# Fitting a nanobody to a phage family protein from Oscillospiraceae

How does a nanobody grip a surface that mixes oily patches with charges and amides? This site, on a phage family protein from Oscillospiraceae, runs from a helix bearing both lysines and hydrophobic side chains into a loop rich in proline and glutamine. A binder has to cover the nonpolar parts without stranding polar groups away from water.

Target sequence: MGLERRIYRFVDSGSDPIGIFISRLEPKMQQKIRTQIKVLTAPQCSFQPPLVKAFRLDRYKGFYELRIRLRQMVRIIFYINTEGDIVLLHGFVKRHERATEQALETARARKLALASGTAGITKLDFISGGDFDAKTL

Starting nanobody: QVQLVESGGGLVQPGGSLRLSCAASGSGIRILLAGWYRQAPGEQRESVASMVFGDDTAYADSVKGRFTISRDNAKNTVALQMNSLKPEDTAVYYCHALIERRGPIRDYWGQGTQVTVSS

Computed backbone of the complex, before any changes:
Amino acid sequence: MGLERRIYRFVDSGSDPIGIFISRLEPKMQQKIRTQIKVLTAPQCSFQPPLVKAFRLDRYKGFYELRIRLRQMVRIIFYINTEGDIVLLHGFVKRHERATEQALETARARKLALASGTAGITKLDFISGGDFDAKTL
Amino acid sequence: QVQLVESGGGLVQPGGSLRLSCAASGSGIRILLAGWYRQAPGEQRESVASMVFGDDTAYADSVKGRFTISRDNAKNTVALQMNSLKPEDTAVYYCHALIERRGPIRDYWGQGTQVTVSS
Repeated sequence: MGLERRIYRFVDSGSDPIGIFISRLEPKMQQKIRTQIKVLTAPQCSFQPPLVKAFRLDRYKGFYELRIRLRQMVRIIFYINTEGDIVLLHGFVKRHERATEQALETARARKLALASGTAGITKLDFISGGDFDAKTL
Repeated sequence: QVQLVESGGGLVQPGGSLRLSCAASGSGIRILLAGWYRQAPGEQRESVASMVFGDDTAYADSVKGRFTISRDNAKNTVALQMNSLKPEDTAVYYCHALIERRGPIRDYWGQGTQVTVSS
């Protein structure tokens, strides 16, 4: 039995774009996102439909999309780092097919910024809930 | 303390139907992801159908249009309706779930139920 995967999220210059994005969603959607992100910590969670989509194009190889459906179709783009931990890069509402390509370009730029050291990550901790502070202004 | 119990297997003729049910026992549990797998003798266990808690579903290509995964009337029960059964569907069917109970999410497997499709 492997250890639970750690979850990190992209941050840039004191900005938490994933937290900001989630904070603007309905409370039920926020809770569902929190729950589905927590599912990714299970070592036996496979990254396959219906929970996760893997991208096959060479430009986006290694990116995954967490899929959360309620009244809106929310997507969170992530990748898996060399330690096997999850790094959340970009959240968006999928209204059109073209939205996914735009989101992938944003996620790709953020991953490059992490690699160059111009941006960072912060850890998510789900112990006793609440640690995903999406509601800070 | 959490157990998954499958039921509904049996012998059926080609073209027939069966409904499998999987009940999760235990208090304070929450099923987050559930699915059905099957294994024929000498073969690897394969995914048949899966469901995010009352929401999105996915199916193996070999069963699309014939099998339906759903939540039963009890919220801790997951069902697999199998229609238009073929001899190649003969296998032991296993329920699998990712379940949260006041902390870490763990996976659980049922003991399996035999489905035999034969004339």

All structures here are computed, and every verdict on binding comes from a predicted score for the interface, not a measurement. Residues are numbered sequentially along each chain, without an antibody numbering scheme. Each trial mutates the parent, meaning the best nanobody so far.

## Trial 1: D55→G + A58→F

This pair is predicted to bind far worse. In the parent's CDR2, D55 forms a salt bridge with target K32, and A58 rests against target P49 and P50. The variant has no reliable pose, so lost charge and added bulk both remain suspects.

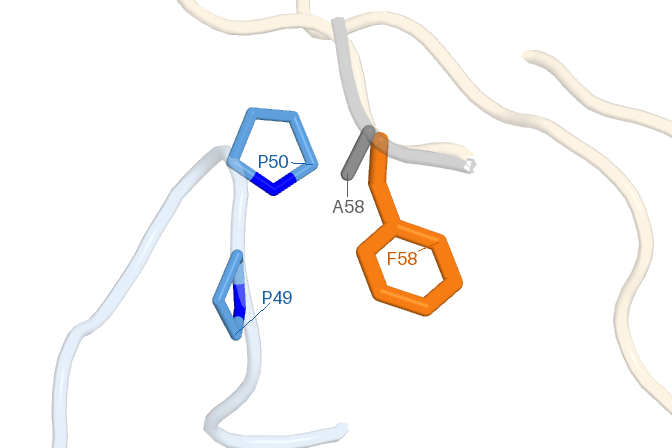
A58→F laid onto the parent's pose near target P49 and P50, with the old side chain gray, the new one orange and target residues blue. In every panel, a dashed line is a polar contact in that particular model; some don't hold up in repeat predictions, and the text doesn't count them.

## Trial 2: I105→M

Methionine is predicted to impair binding severely. I105, in CDR3, lies against target K38, V39 and A42, but the mutant cannot be placed with confidence. A longer, more flexible chain may suit this patch less than a compact, branched one.

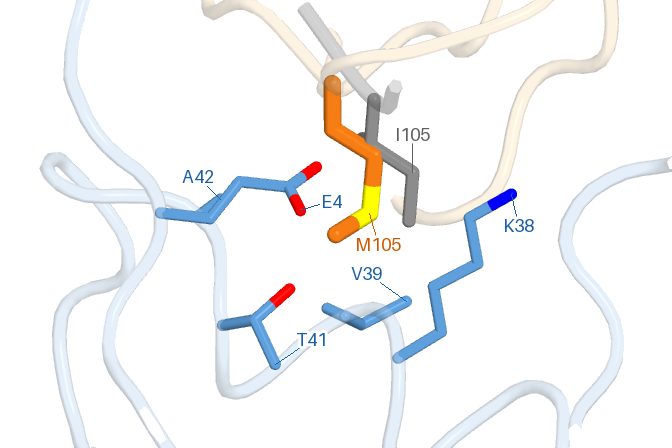
I105→M with target E4, K38, V39, T41 and A42.

## Trial 3: L32→I + G103→A

By the score, this variant is far inferior. CDR1's L32 covers target T35 and V39, while the backbone of G103 in CDR3 hydrogen-bonds to target K38. Shifting a branch or stiffening the loop could disturb either contact, but the uncertain pose cannot tell us which.

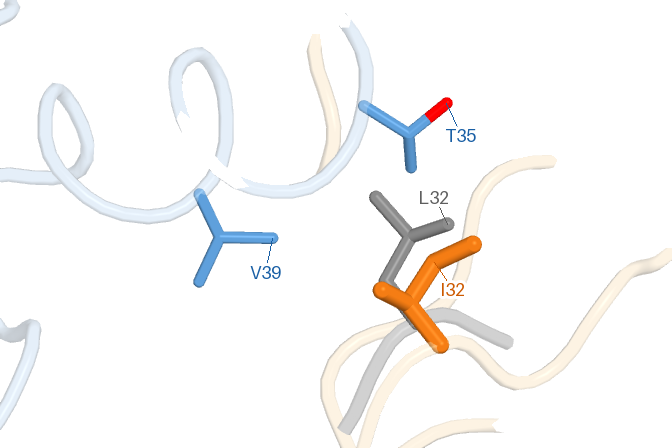
L32→I beside target T35 and V39.

## Trial 4: L98→I

The mutant is predicted to bind more tightly and becomes the parent. Leucine at this CDR3 position packs against target C45 alone, whereas isoleucine also reaches V39 and A42. Branching closer to the backbone seems to fit this nonpolar patch better. Binder L33 also gains contact with target L51, and binder S47 a hydrogen bond to target Q48.

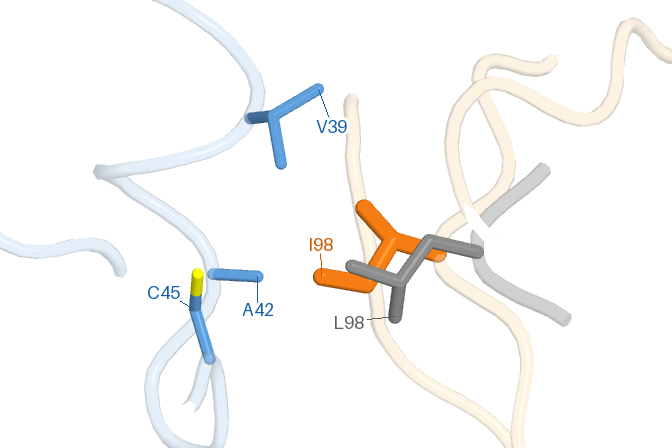
L98→I among target V39, A42 and C45.

## Trial 5: R30→N + D107→I

Together these are predicted to bind worse. CDR1's R30 only grazes target T35, and asparagine makes no lasting contact. CDR3's D107 hydrogen-bonds to both the backbone and side chain of target Q44. Isoleucine lies against target A42 and Q44 but cannot replace those bonds, a plausible cost.

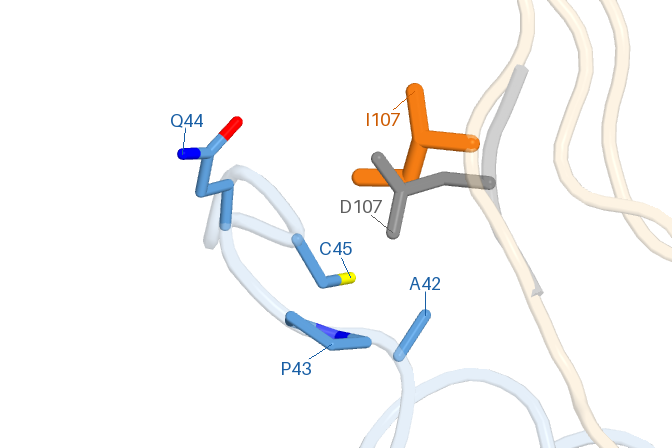
D107→I near target A42, P43, Q44 and C45.

## Trial 6: V52→L

On this parent, leucine is predicted to bind much more weakly. V52, in CDR2, sits against target P50 and L51, and the mutant yields no trustworthy pose. The extra carbon may be hard to accommodate in this particular setting.

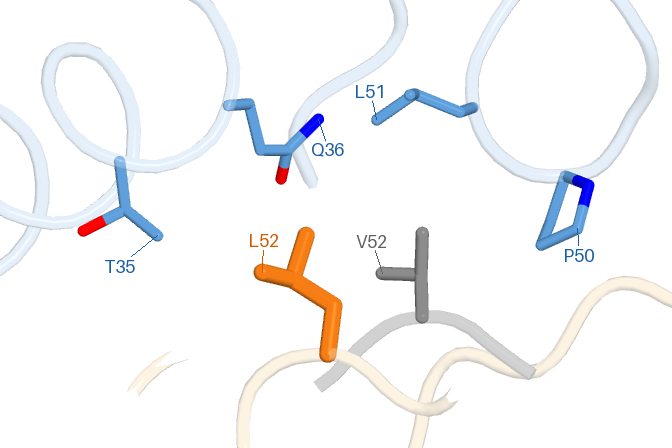
V52→L with target T35, Q36, P50 and L51.

## Trial 7: R30→D + F53→I

Predicted binding is about the same, so the parent stays. R30 and CDR2's F53 both give up contact with target T35. New interactions may compensate: binder Y37 hydrogen-bonds to target S46, while binder D55 and R106 form salt bridges with target K32 and E4, respectively.

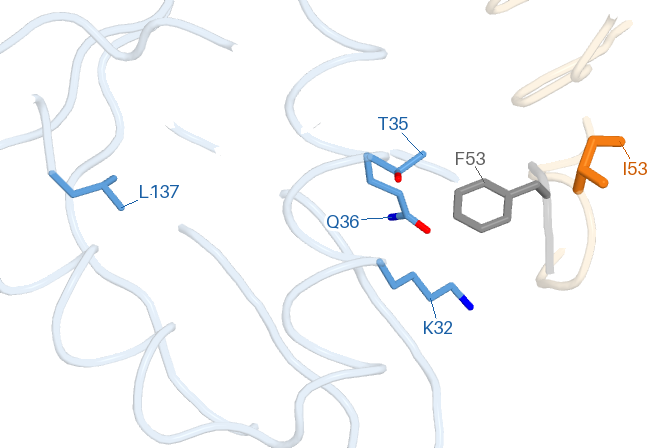
F53→I with target K32, T35, Q36 and L137.

## Trial 8: R30→Y + V52→W

The two aromatics are predicted to impair binding sharply, and no dependable pose emerges. R30 has little contact to lose, which points tentatively to tryptophan being too large for V52's place against target P50 and L51.

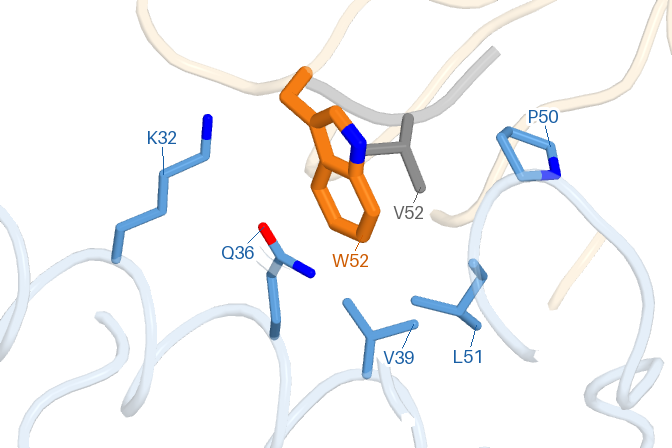
V52→W with target K32, Q36, V39, P50 and L51.

## Trial 9: S50→G

Glycine here is far inferior by the score. The parent's S50 just brushes target Q48, P49 and P50, and the mutant's placement is uncertain. Such light contacts do not explain the drop, though glycine might loosen the base of CDR2.

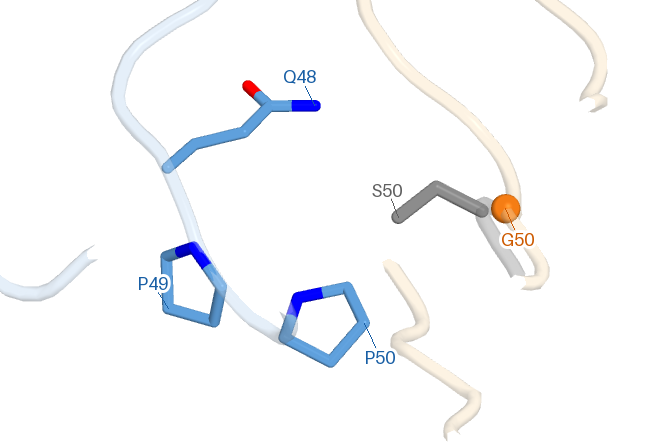
S50→G laid onto the parent's pose near target Q48, P49 and P50.

## Trial 10: G54→D + I105→V

This combination is predicted to improve binding, and both mutations carry forward. CDR2's G54 skims target K32, while aspartate has no consistent contact. Valine keeps I105's packing against target K38 but loses its backbone hydrogen bond to target E4. Binder R106 gains a salt bridge to that glutamate, and binder Y37 a hydrogen bond to target S46. These indirect gains may matter, but neither mutation can be credited alone.

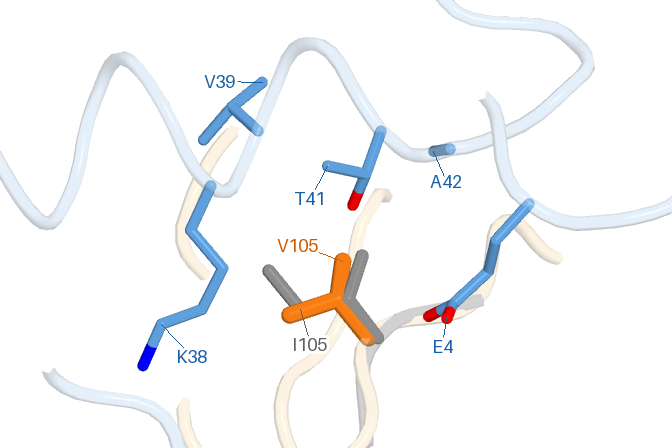
I105→V with target E4, K38, V39, T41 and A42.

## Trial 11: A58→T

Threonine is predicted to bind far more weakly. Alanine touches both target P49 and P50, but threonine keeps only P49. Binder L32 also loses target T35, and binder Y37 and S47 lose their hydrogen bonds. A larger residue probably shifts the whole nanobody, which would fit trial 1 too.

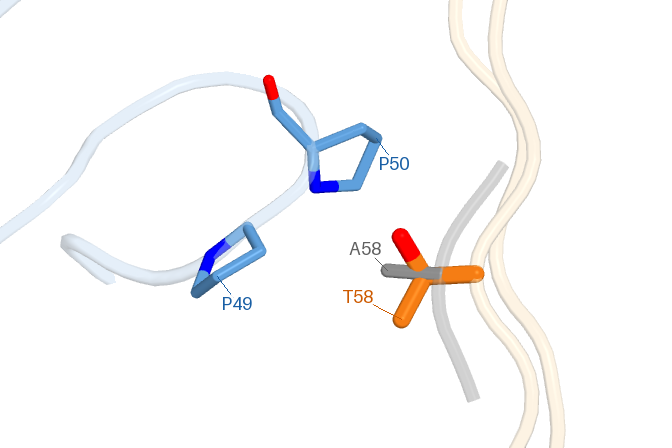
A58→T beside target P49 and P50.

## Trial 12: S50→E + V105→Y

The score rates this pair far inferior. In the current parent, S50 hydrogen-bonds to target Q48 and V105 leans on target K38. Both replacements are larger and could crowd the interface, but no convincing pose is available to check.

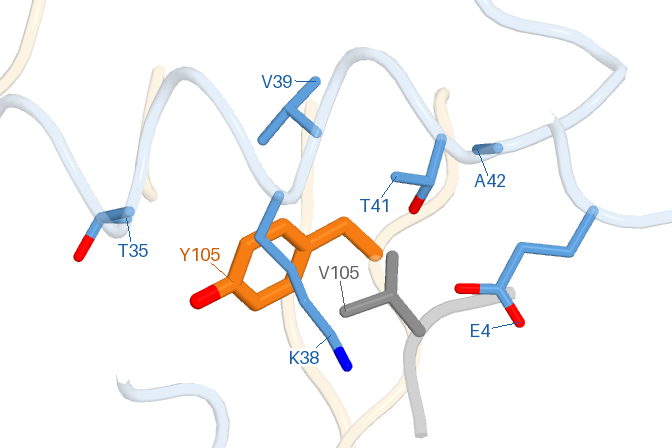
V105→Y with target E4, T35, K38, V39, T41 and A42.

## Trial 13: R106→T + D107→S

Predicted binding hardly changes, and the parent is kept. These CDR3 mutations remove the salt bridge to target E4 and the hydrogen bonds to target Q44, with serine only brushing P43 and Q44. Binder R30 no longer sits near the like-charged target K38, which may offset the losses.

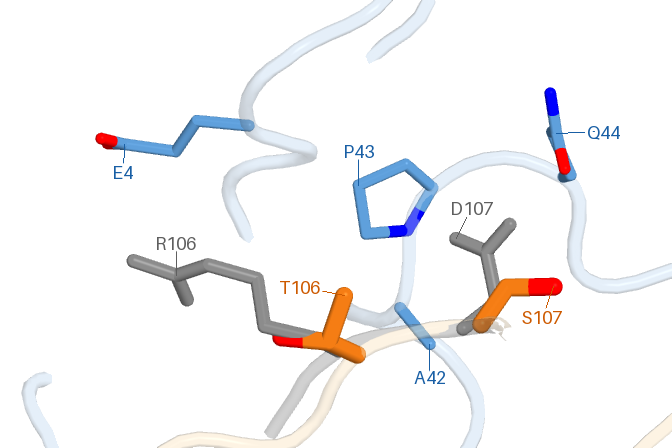
R106→T + D107→S near target E4, A42, P43 and Q44.

## Trial 14: V105→Y + R106→N

This variant is predicted to bind much worse. Tyrosine adds target V39 to valine's contact with K38, and asparagine drops the bridge to target E4. Binder L33 loses target V39, and binder E100 its salt bridge to target K38. Since trial 13 tolerates losing R106, the ring displacing its neighbors is the likelier cause.

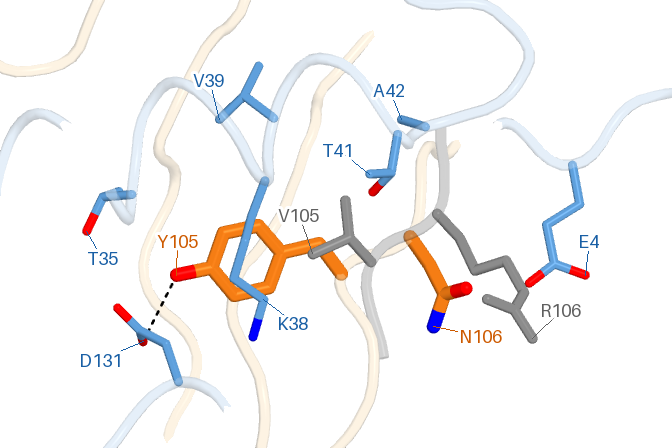
V105→Y + R106→N with target E4, T35, K38, V39, T41, A42 and D131.

## Trial 15: L32→T + R106→K

These mutations are predicted to weaken binding. Threonine still touches target T35 and V39, but offers less nonpolar surface than leucine. Lysine keeps arginine's charge without keeping its bridge to target E4, and binder L33 loses target L51. New hydrogen bonds from binder R30 to target T35 and binder G103 to target K38 apparently fall short of compensating.

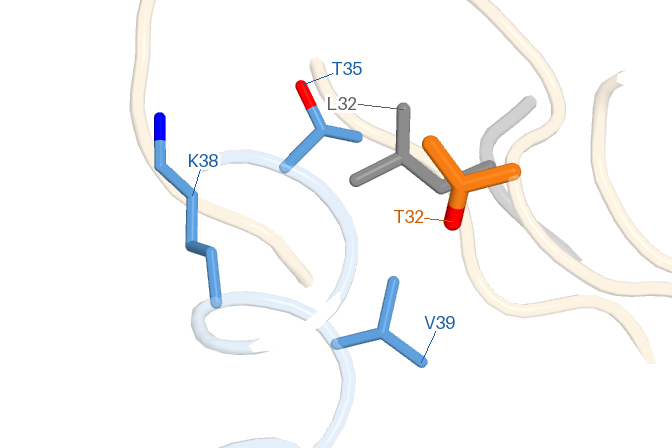
L32→T near target T35, K38 and V39.

## Trial 16: V52→L + R106→T

The pair is predicted to bind far more tightly and becomes the parent. Leucine only lightly touches target Q36, P50 and L51, where valine packs against the last two. Threonine trades the bridge to target E4 for glancing contact with A42 and P43. Binder F53 gains target Q36, binder L33 loses target L51, and binder R30 leaves the vicinity of target K38.

These contacts do not readily explain so large a gain. V52→L alone fares badly in trial 6, so its effect seems to depend on R106→T, the mutations from trial 10, or both.

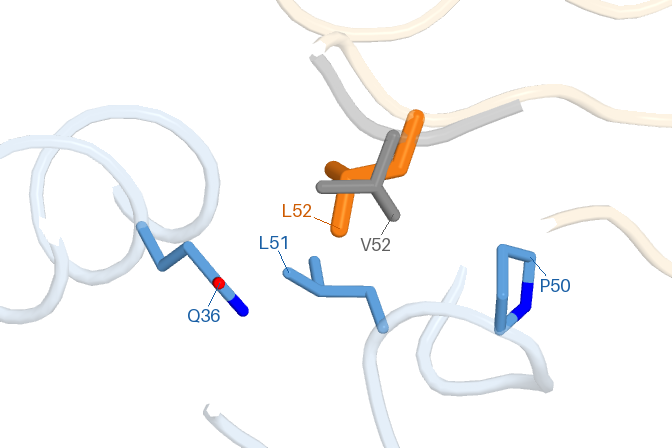
V52→L with target Q36, P50 and L51.

## The final nanobody

The best design carries V52→L + G54→D + L98→I + I105→V + R106→T. It has a confidently modelled interface and is predicted to bind far better than the starting nanobody.

Final sequence: QVQLVESGGGLVQPGGSLRLSCAASGSGIRILLAGWYRQAPGEQRESVASMLFDDDTAYADSVKGRFTISRDNAKNTVALQMNSLKPEDTAVYYCHAIIERRGPVTDYWGQGTQVTVSS

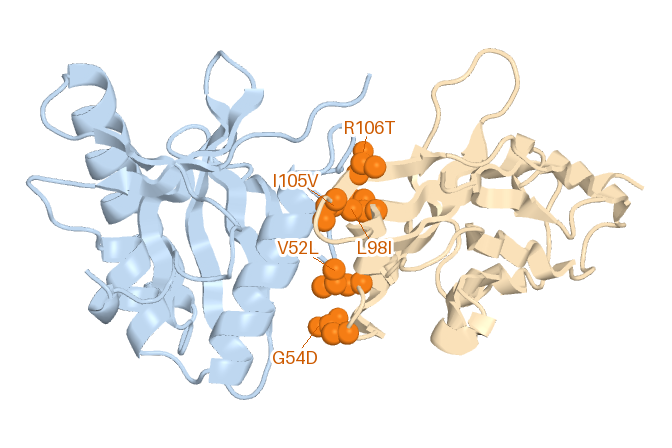
The final complex, with the target pale blue, the binder pale orange and side chains that differ from the start as orange spheres.

## What this target wants

The predictions favor compact hydrophobic side chains over the target's helix: binder L32 on T35 and V39, L33 on V39, I98 across V39, A42 and C45, and V105 against K38. Binder F53 covers target K32, T35 and Q36, although its replacement is tolerated in one pairing. Target P49 and P50 appear to need something as small as alanine at binder position 58, with binder D56 also resting on P50.

Polar partners complete the final model. Binder D54 and E100 form salt bridges with target K32 and K38, respectively. Binder D107 and framework W109 hydrogen-bond to target Q44, and framework Y37 and S47 to target Q48. The bridge to target E4 looks dispensable.

The predictions argue against enlarging binder position 58, placing long or aromatic side chains at 105, and replacing S50 or L32, though some of that evidence comes from paired mutations. At position 52, tryptophan looks risky, and leucine is favored only in combination with other changes.